Interviewer: The target is an antibiotic biosynthesis monooxygenase from Acidithiobacillus: MHARGEVTPRVGSNDFYLITTCKITEHDAPNFLTQFVTAREYIRHQPGFIRHHLFENHHPDAAFRFINVAAWQSMKDFVTAFSSPEFKKLIKGGFDYSSQIIVARRATALGSIF

The starting binder is a nanobody, numbered sequentially rather than by an antibody scheme: QVQLVESGGGSVQPGESLRLSCQASGRLDDLRVVAWYRQAPGKQRELVARIYLWFLKDYGDSAWGRFTISRDNTRNTVYLQMTSLNVEDTAVYYCNGQDKVPFDDGPAEEYWGRGTQVTVSS

The predicted pose of the binder on its target:
């Protein structure tokens, strides 16, 4: 088990994934995306951020419209970034959508084959 | 130490609206999670709405689309705006707060209010 201060960020065995599922109405989706891009430009530069992917759910009966999968070096880094005064100013009022946060690790039983 | 006190409950008719308030005795900024739960007679307590940090909201299935949670740190208050109420919304509503997100290190300190009754009847 290692804490790493590497030059190039990467996901290690101690890293975790935050999966956020977002219920957003069709009407509110453009505003959500605008705010998401704004938040991303700040968050992507914060200590411990590794990478993220935002997926749009194309299933017609889906309960949620977007899924964000983010990799972070530690939970502390994630909480610090999203609790900062700078972030609070940037996302004034927050987002009016329903979301669920899932903390996950990559399934190591499959190895790195895929 | 934080104390949470709910208010705004009462009796209303189906289709009407209510706004619940939860006043915090300490700094609301010290709570990383704030939430409303409810418990109807003979049922288990269930999540109505929750805010992680400032912006990540989570709604129970019965509340989505009808209820809105918000927090106003300058007034040290958490709100639950309820619209389109029906008889199944009759319950005691509880304010809840935690000083850590659930996946942070160590145990969170958790605070509960005493509850406020909401009754929806014709």

How does it sit?

Designer: Mostly on CDR2. Its Y52 and L56 lie against the target's I101, while L53, W54 and F55 cover a helical patch around the target's F82, F87 and K88. The binder's K57 and Y59 hydrogen-bond along a target strand, at S99 and S98. Framework residues D61 and W64 meet the target's K23, and F103 in CDR3 touches the target's V103. Every structure and outcome here is a computational prediction, not an assay result.

Interviewer: With this design as the reference, what does W54D+K57T do?

Designer: It is strongly disfavored by the calculation. W54 rests on the target's K88, and K57 forms a salt bridge with the target's D96. The variant has no reliable pose, but trading a large ring and a positive charge for short polar groups plausibly weakens both contacts.

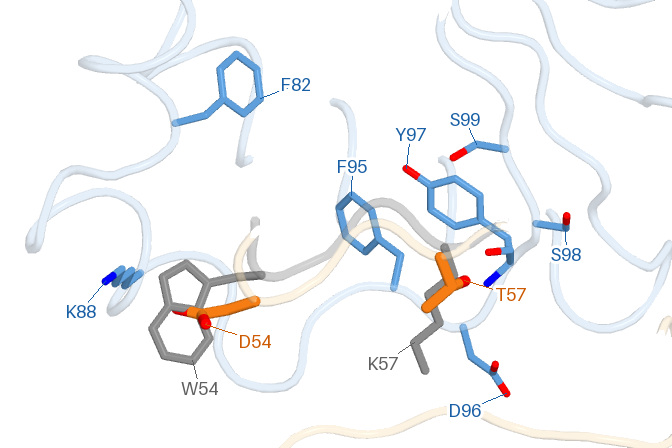
W54D+K57T near the target's K88, D96 and S99, with old side chains gray, new ones orange and target residues blue. Here and below, any dashes link polar atoms that lie close in one sampled model; the text counts only contacts that most of the models share.

Interviewer: And D58E+F103M?

Designer: That ranks far lower, with no dependable placement. D58 only grazes the target's S98 and S99, while F103 leans on its V103. Flexible methionine may fit less snugly than a ring, though the longer acid could also be responsible.

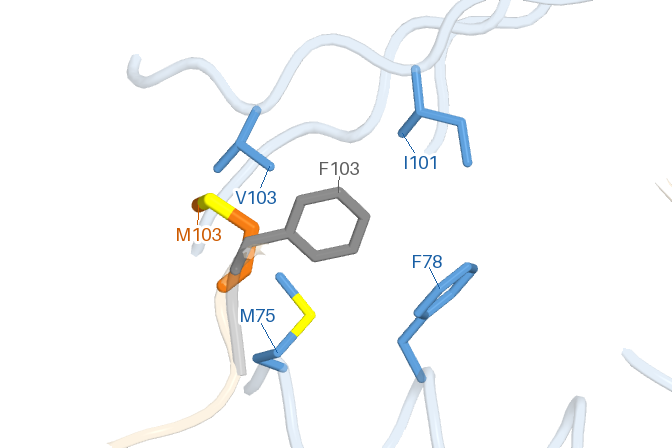
F103M beside the target's M75, F78, I101 and V103.

Interviewer: What about Y59Q+F103W?

Designer: It is predicted to be neutral, so the reference stays. Glutamine loses tyrosine's packing and backbone hydrogen bond at the target's S98. Tryptophan extends beyond the target's V103 to M75, F78 and V79, and the binder's V101 also reaches V79. A loss and a gain may be cancelling.

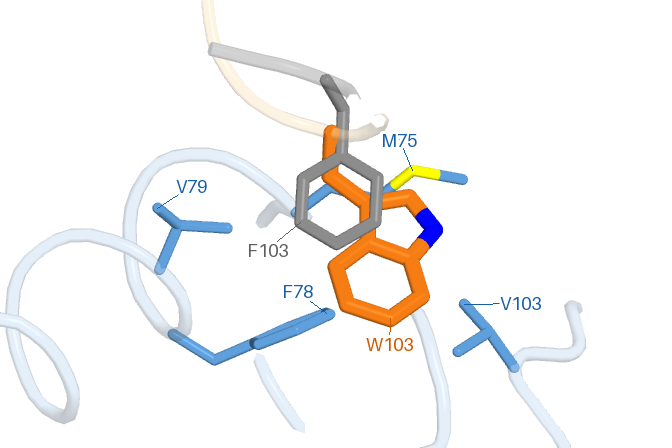
F103W among the target's M75, F78, V79 and V103.

Interviewer: Same positions, Y59F+F103Y?

Designer: This pair is expected to hurt. It removes a hydroxyl from the ring on the target's S98 and adds one beside its nonpolar V103. The pose is uncertain, so I can't say which matters.

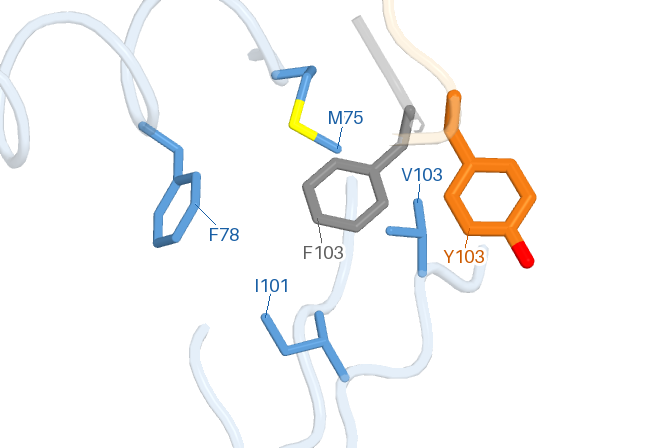
F103Y with the target's M75, F78, I101 and V103.

Interviewer: How does F55M fare alone?

Designer: It ranks lower. F55 nestles against the target's F82, F87 and F95. Methionine yields no trustworthy pose despite being hydrophobic, so I infer that shape or rigidity matters here too.

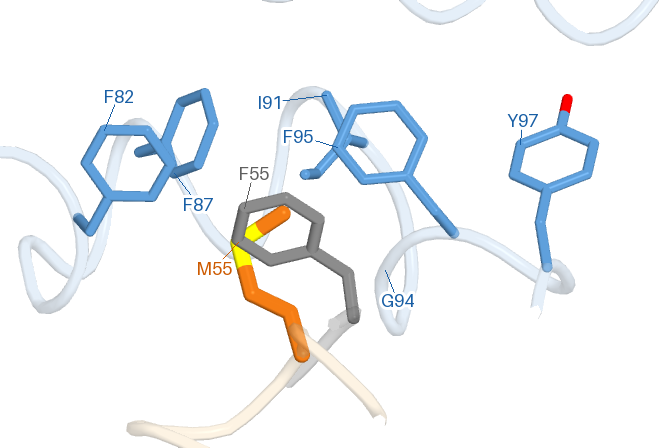
F55M near the target's F82, F87, I91 and F95.

Interviewer: And F55H+Y59L?

Designer: The calculation disfavors it and settles on no clear pose. Histidine would bring polar atoms among the target's phenylalanines, while leucine replaces the ring lying on its S98. Either could cost something.

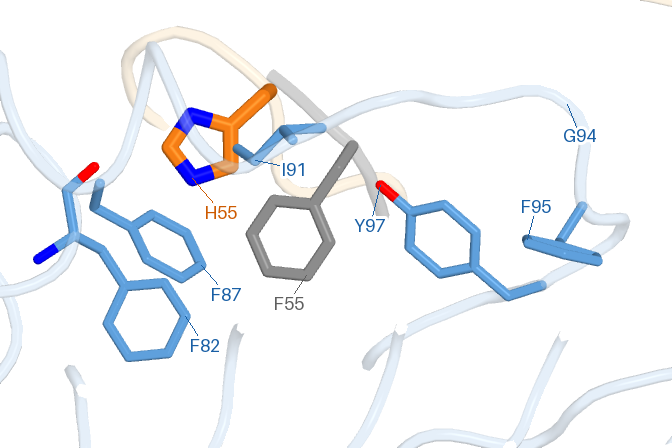
F55H near the target's F82, F87, F95 and Y97.

Interviewer: What does K57Y do?

Designer: It is predicted to be deleterious. Lysine pairs with the target's D96 and makes backbone hydrogen bonds with its S99. Tyrosine could keep backbone bonds but cannot supply the charge. That is the likely cost, though the variant's placement is unresolved.

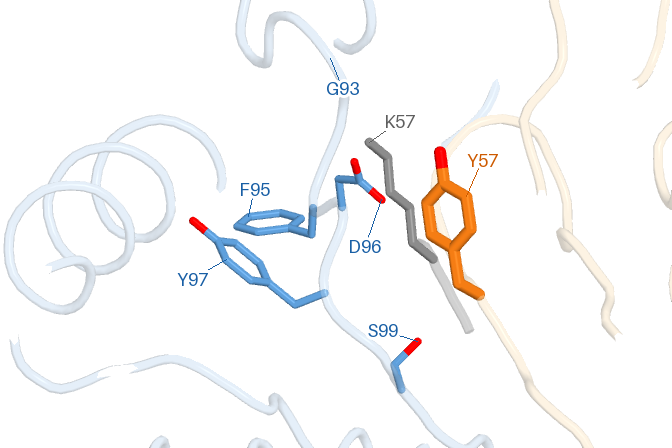
K57Y beside the target's D96, Y97 and S99.

Interviewer: How about L56N+Y59G?

Designer: It is expected to hurt badly, and no convincing complex emerges. Asparagine puts a polar group where leucine covers the target's I101. Glycine removes the side chain on the target's S98 and may loosen the backbone.

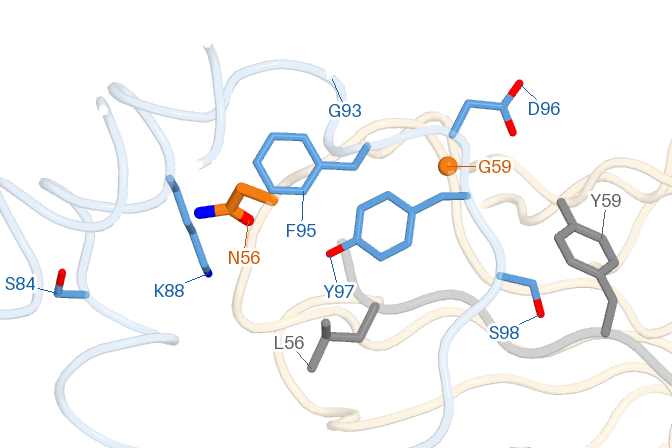
L56N+Y59G with the target's F95, D96, Y97 and S98.

Interviewer: And L56F?

Designer: It is favored by the calculation and becomes the reference. Leucine rests on the target's I101, whereas phenylalanine also reaches T20, F78 and F82. The ring appears to fill a largely hydrophobic pocket between strands and helix. The binder's Y59 and W64 also gain packing on the target's D96, with Y59 adding a hydrogen bond.

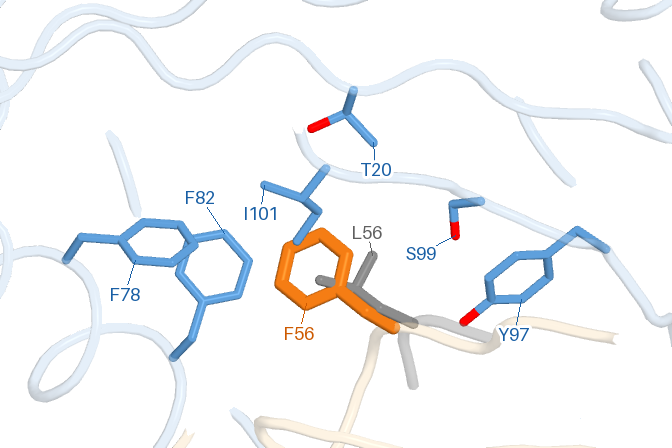
L56F among the target's T20, F78, F82 and I101.

Interviewer: With F56 in place, what about R32F+K57I?

Designer: That ranks much lower, without a credible pose. R32, in CDR1, only brushes the target's V79 and S83. K57 holds the salt bridge to the target's D96 and lies along its Y97. Losing that charge fits the K57Y result, but R32F may contribute.

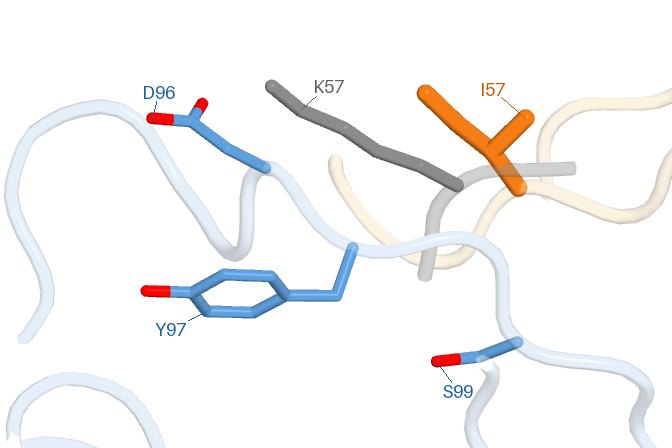
K57I beside the target's D96, Y97 and S99.

Interviewer: What happens with F56L+Y59N?

Designer: The calculation strongly disfavors it and cannot place it with confidence. Returning to leucine presumably underfills the pocket at the target's T20, F78 and F82. Asparagine is probably too short to copy Y59, which now spans the target's D96, Y97 and S98.

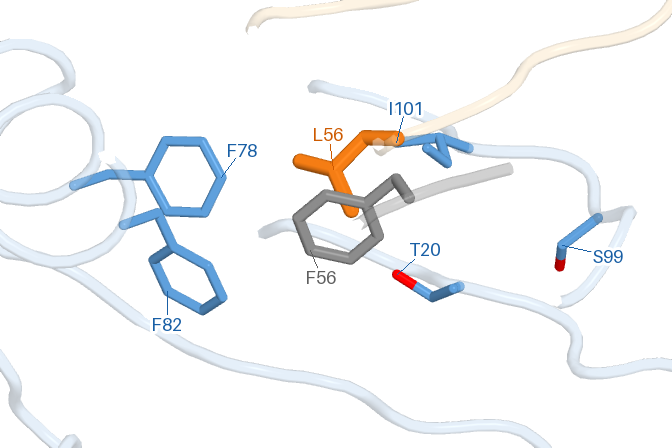
F56L near the target's T20, F78, F82 and I101.

Interviewer: And F55Y+F56Y?

Designer: It is predicted to be highly deleterious. In the reference, F55 touches the target's Q35, F82, F87 and I91, and F56 fills the neighboring pocket. The added hydroxyls may be buried without partners, although no firm pose confirms that.

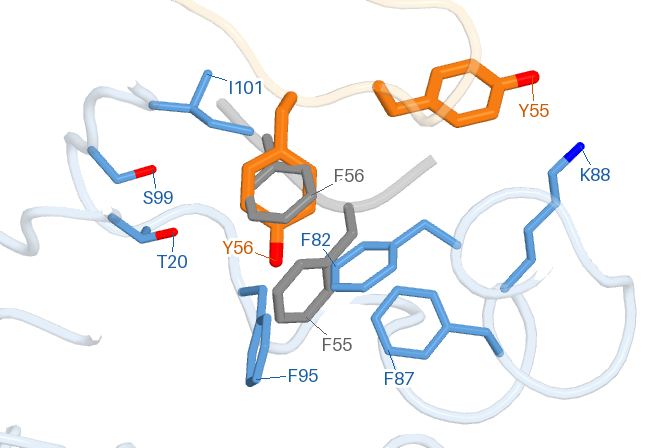
F55Y+F56Y with the target's T20, F82, F87 and I101.

Interviewer: What about Y59Q by itself?

Designer: It ranks lower. Glutamine keeps the packing and backbone bond at the target's S98, but loses tyrosine's contacts with D96 and Y97. The binder's K57 also loses its salt bridge to D96, suggesting that tyrosine helps organize this corner. The earlier neutral result included F103W and lacked F56, so it is a different comparison.

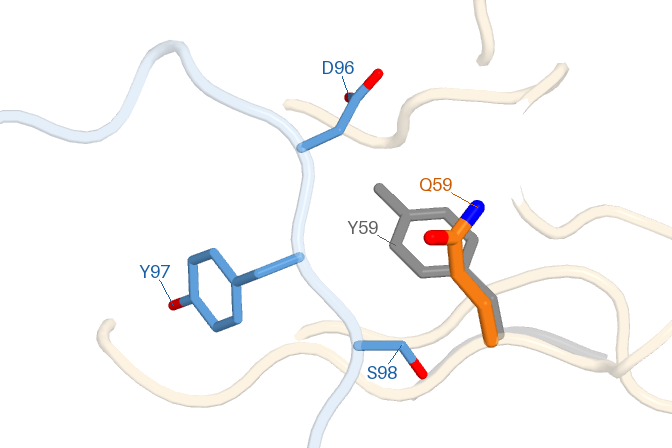
Y59Q beside the target's D96, Y97 and S98.

Interviewer: How does F55Y+F56I compare?

Designer: It is expected to hurt considerably. A hydroxyl again enters the patch by the target's F87, while isoleucine probably lacks the reach to span its T20, F78, F82 and I101. With the pose in doubt, I can't separate the two.

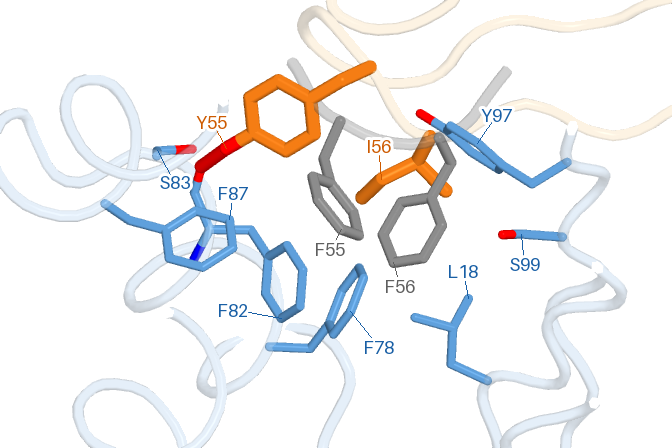
F55Y+F56I near the target's F78, F82, F87 and Y97.

Interviewer: And Y59R?

Designer: That is heavily disfavored and has no reliable pose. A positive charge might seem suited to the target's D96, but tyrosine both hydrogen-bonds there and lies across Y97 and S98. Flexible arginine may be unable to do both.

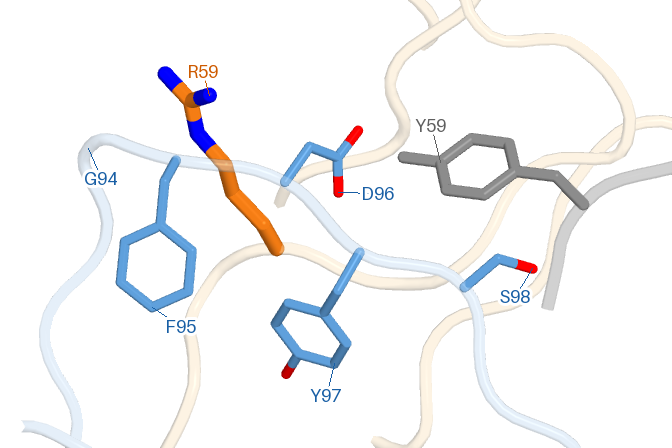
Y59R near the target's D96, Y97 and S98.

Interviewer: What does F55I+D104E do?

Designer: It is predicted to be beneficial, and both changes join the reference. Isoleucine gives up the target's Q35 but keeps F82, F87, I91 and the backbone bond to Y97. In CDR3, D104 hardly touches the target's M75, whereas the longer glutamate rests on its V79. Position 55 apparently needs no ring, but neither change can take the credit alone.

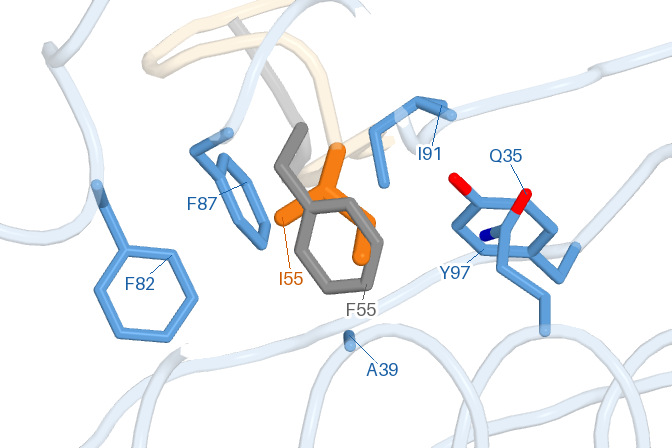
F55I with the target's Q35, F82, F87, I91 and Y97.

Interviewer: From there, F56V+F103I?

Designer: It ranks far below the reference, with no well-defined pose. F56 reaches the target's T20, F78, F82 and I101, and F103 now covers its M75, F78 and V103. Smaller branched side chains would probably leave gaps on both surfaces.

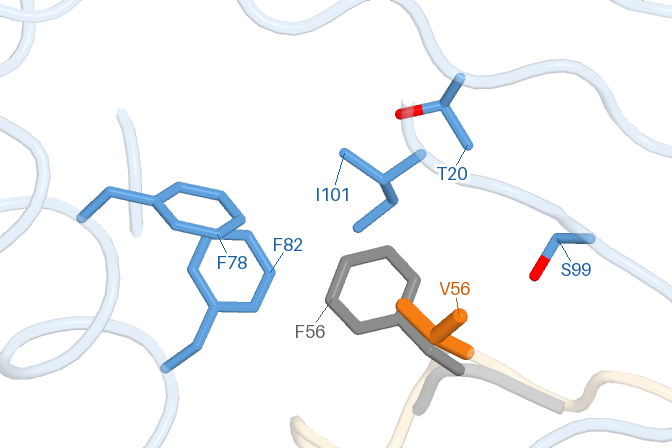
F56V near the target's T20, F78, F82 and I101.

Interviewer: How about L53M+K57Y?

Designer: The calculation disfavors it by a wide margin. Methionine stays on the target's F82 but swaps F78 for V79. Tyrosine keeps the target's Y97 and the backbone pairing with S99, yet loses the D96 salt bridge. The binder's Y59 also lets go of D96, and its D58 loses a hydrogen bond to the target's Q100. I suspect the lost charge unsettles this stretch, though L53M may share the blame.

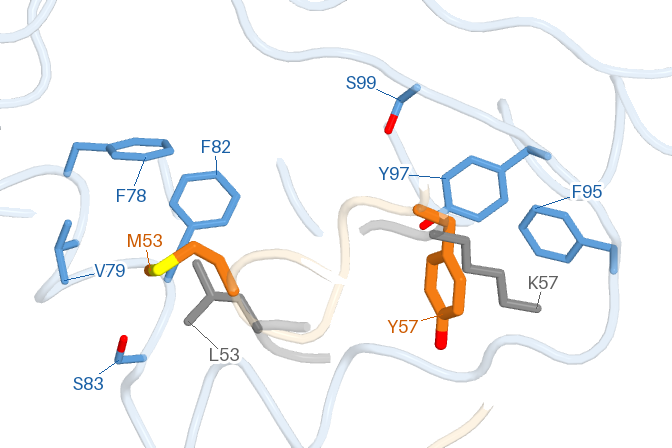
L53M+K57Y with the target's F78, V79, F82, Y97 and S99.

Interviewer: And D58R+Q98A?

Designer: It ranks higher and becomes the reference. Arginine packs against the target's Q100, where aspartate makes a hydrogen bond, and the binder's R32 gains a hydrogen bond to the target's S83. Position 98 in CDR3 has no persistent target contact before or after. These contacts don't clearly explain the gain or assign it to either change.

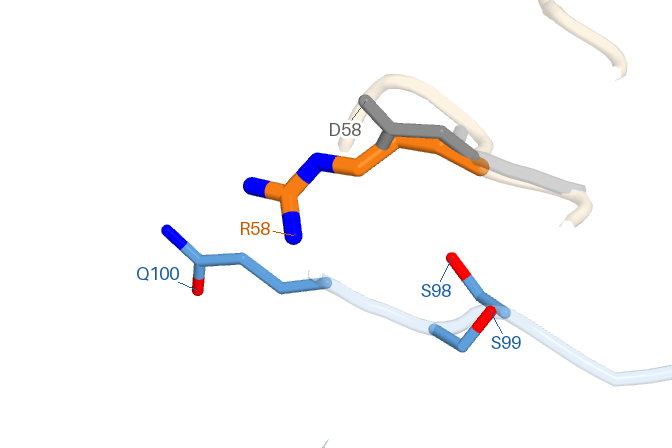
D58R beside the target's S98, S99 and Q100.

Interviewer: Which design comes out best overall?

Designer: The one carrying F55I+L56F+D58R+Q98A+D104E, which ranks far above the start and has a confidently predicted interface: QVQLVESGGGSVQPGESLRLSCQASGRLDDLRVVAWYRQAPGKQRELVARIYLWIFKRYGDSAWGRFTISRDNTRNTVYLQMTSLNVEDTAVYYCNGADKVPFEDGPAEEYWGRGTQVTVSS

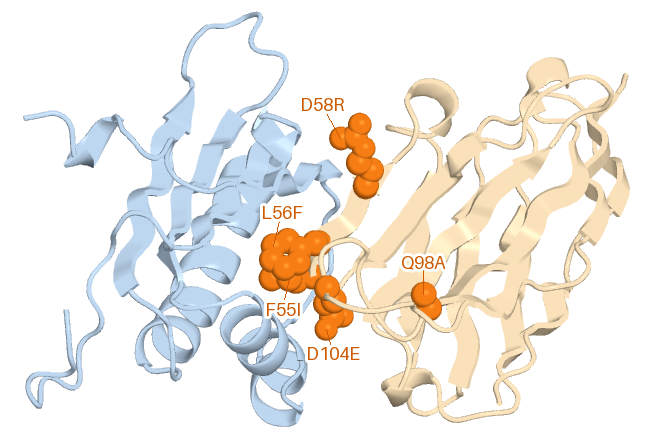
The final complex, target pale blue and binder pale orange, with side chains that differ from the start as orange spheres.

Interviewer: So what does this target want from a binder?

Designer: The predictions favor a CDR2 that covers a hydrophobic patch while pairing with the adjacent strand. The clearest gain is phenylalanine at binder position 56, among the target's T20, F78, F82 and I101. Beside it, position 55 suits a firm nonpolar side chain, isoleucine or phenylalanine, against the target's F82 and F87. The binder's Y52, L53 and W54 complete that surface.

Along the strand, the predictions favor lysine at 57 and tyrosine at 59. Both engage the target's D96 while their backbone contacts hold S99 and S98, with framework W64 packed alongside. In CDR3, phenylalanine at 103, or possibly tryptophan, suits the target's M75, F78 and V103. The binder's R58 and E104 appear compatible, though each arrives with another change.

The things to avoid are smaller or polar side chains at 56, methionine or polar rings at 55, losing the charge at 57 and replacing the tyrosine at 59. Much of that rests on paired changes, so the firmest warnings are against F55M, K57Y, Y59Q and Y59R, each predicted to hurt on its own.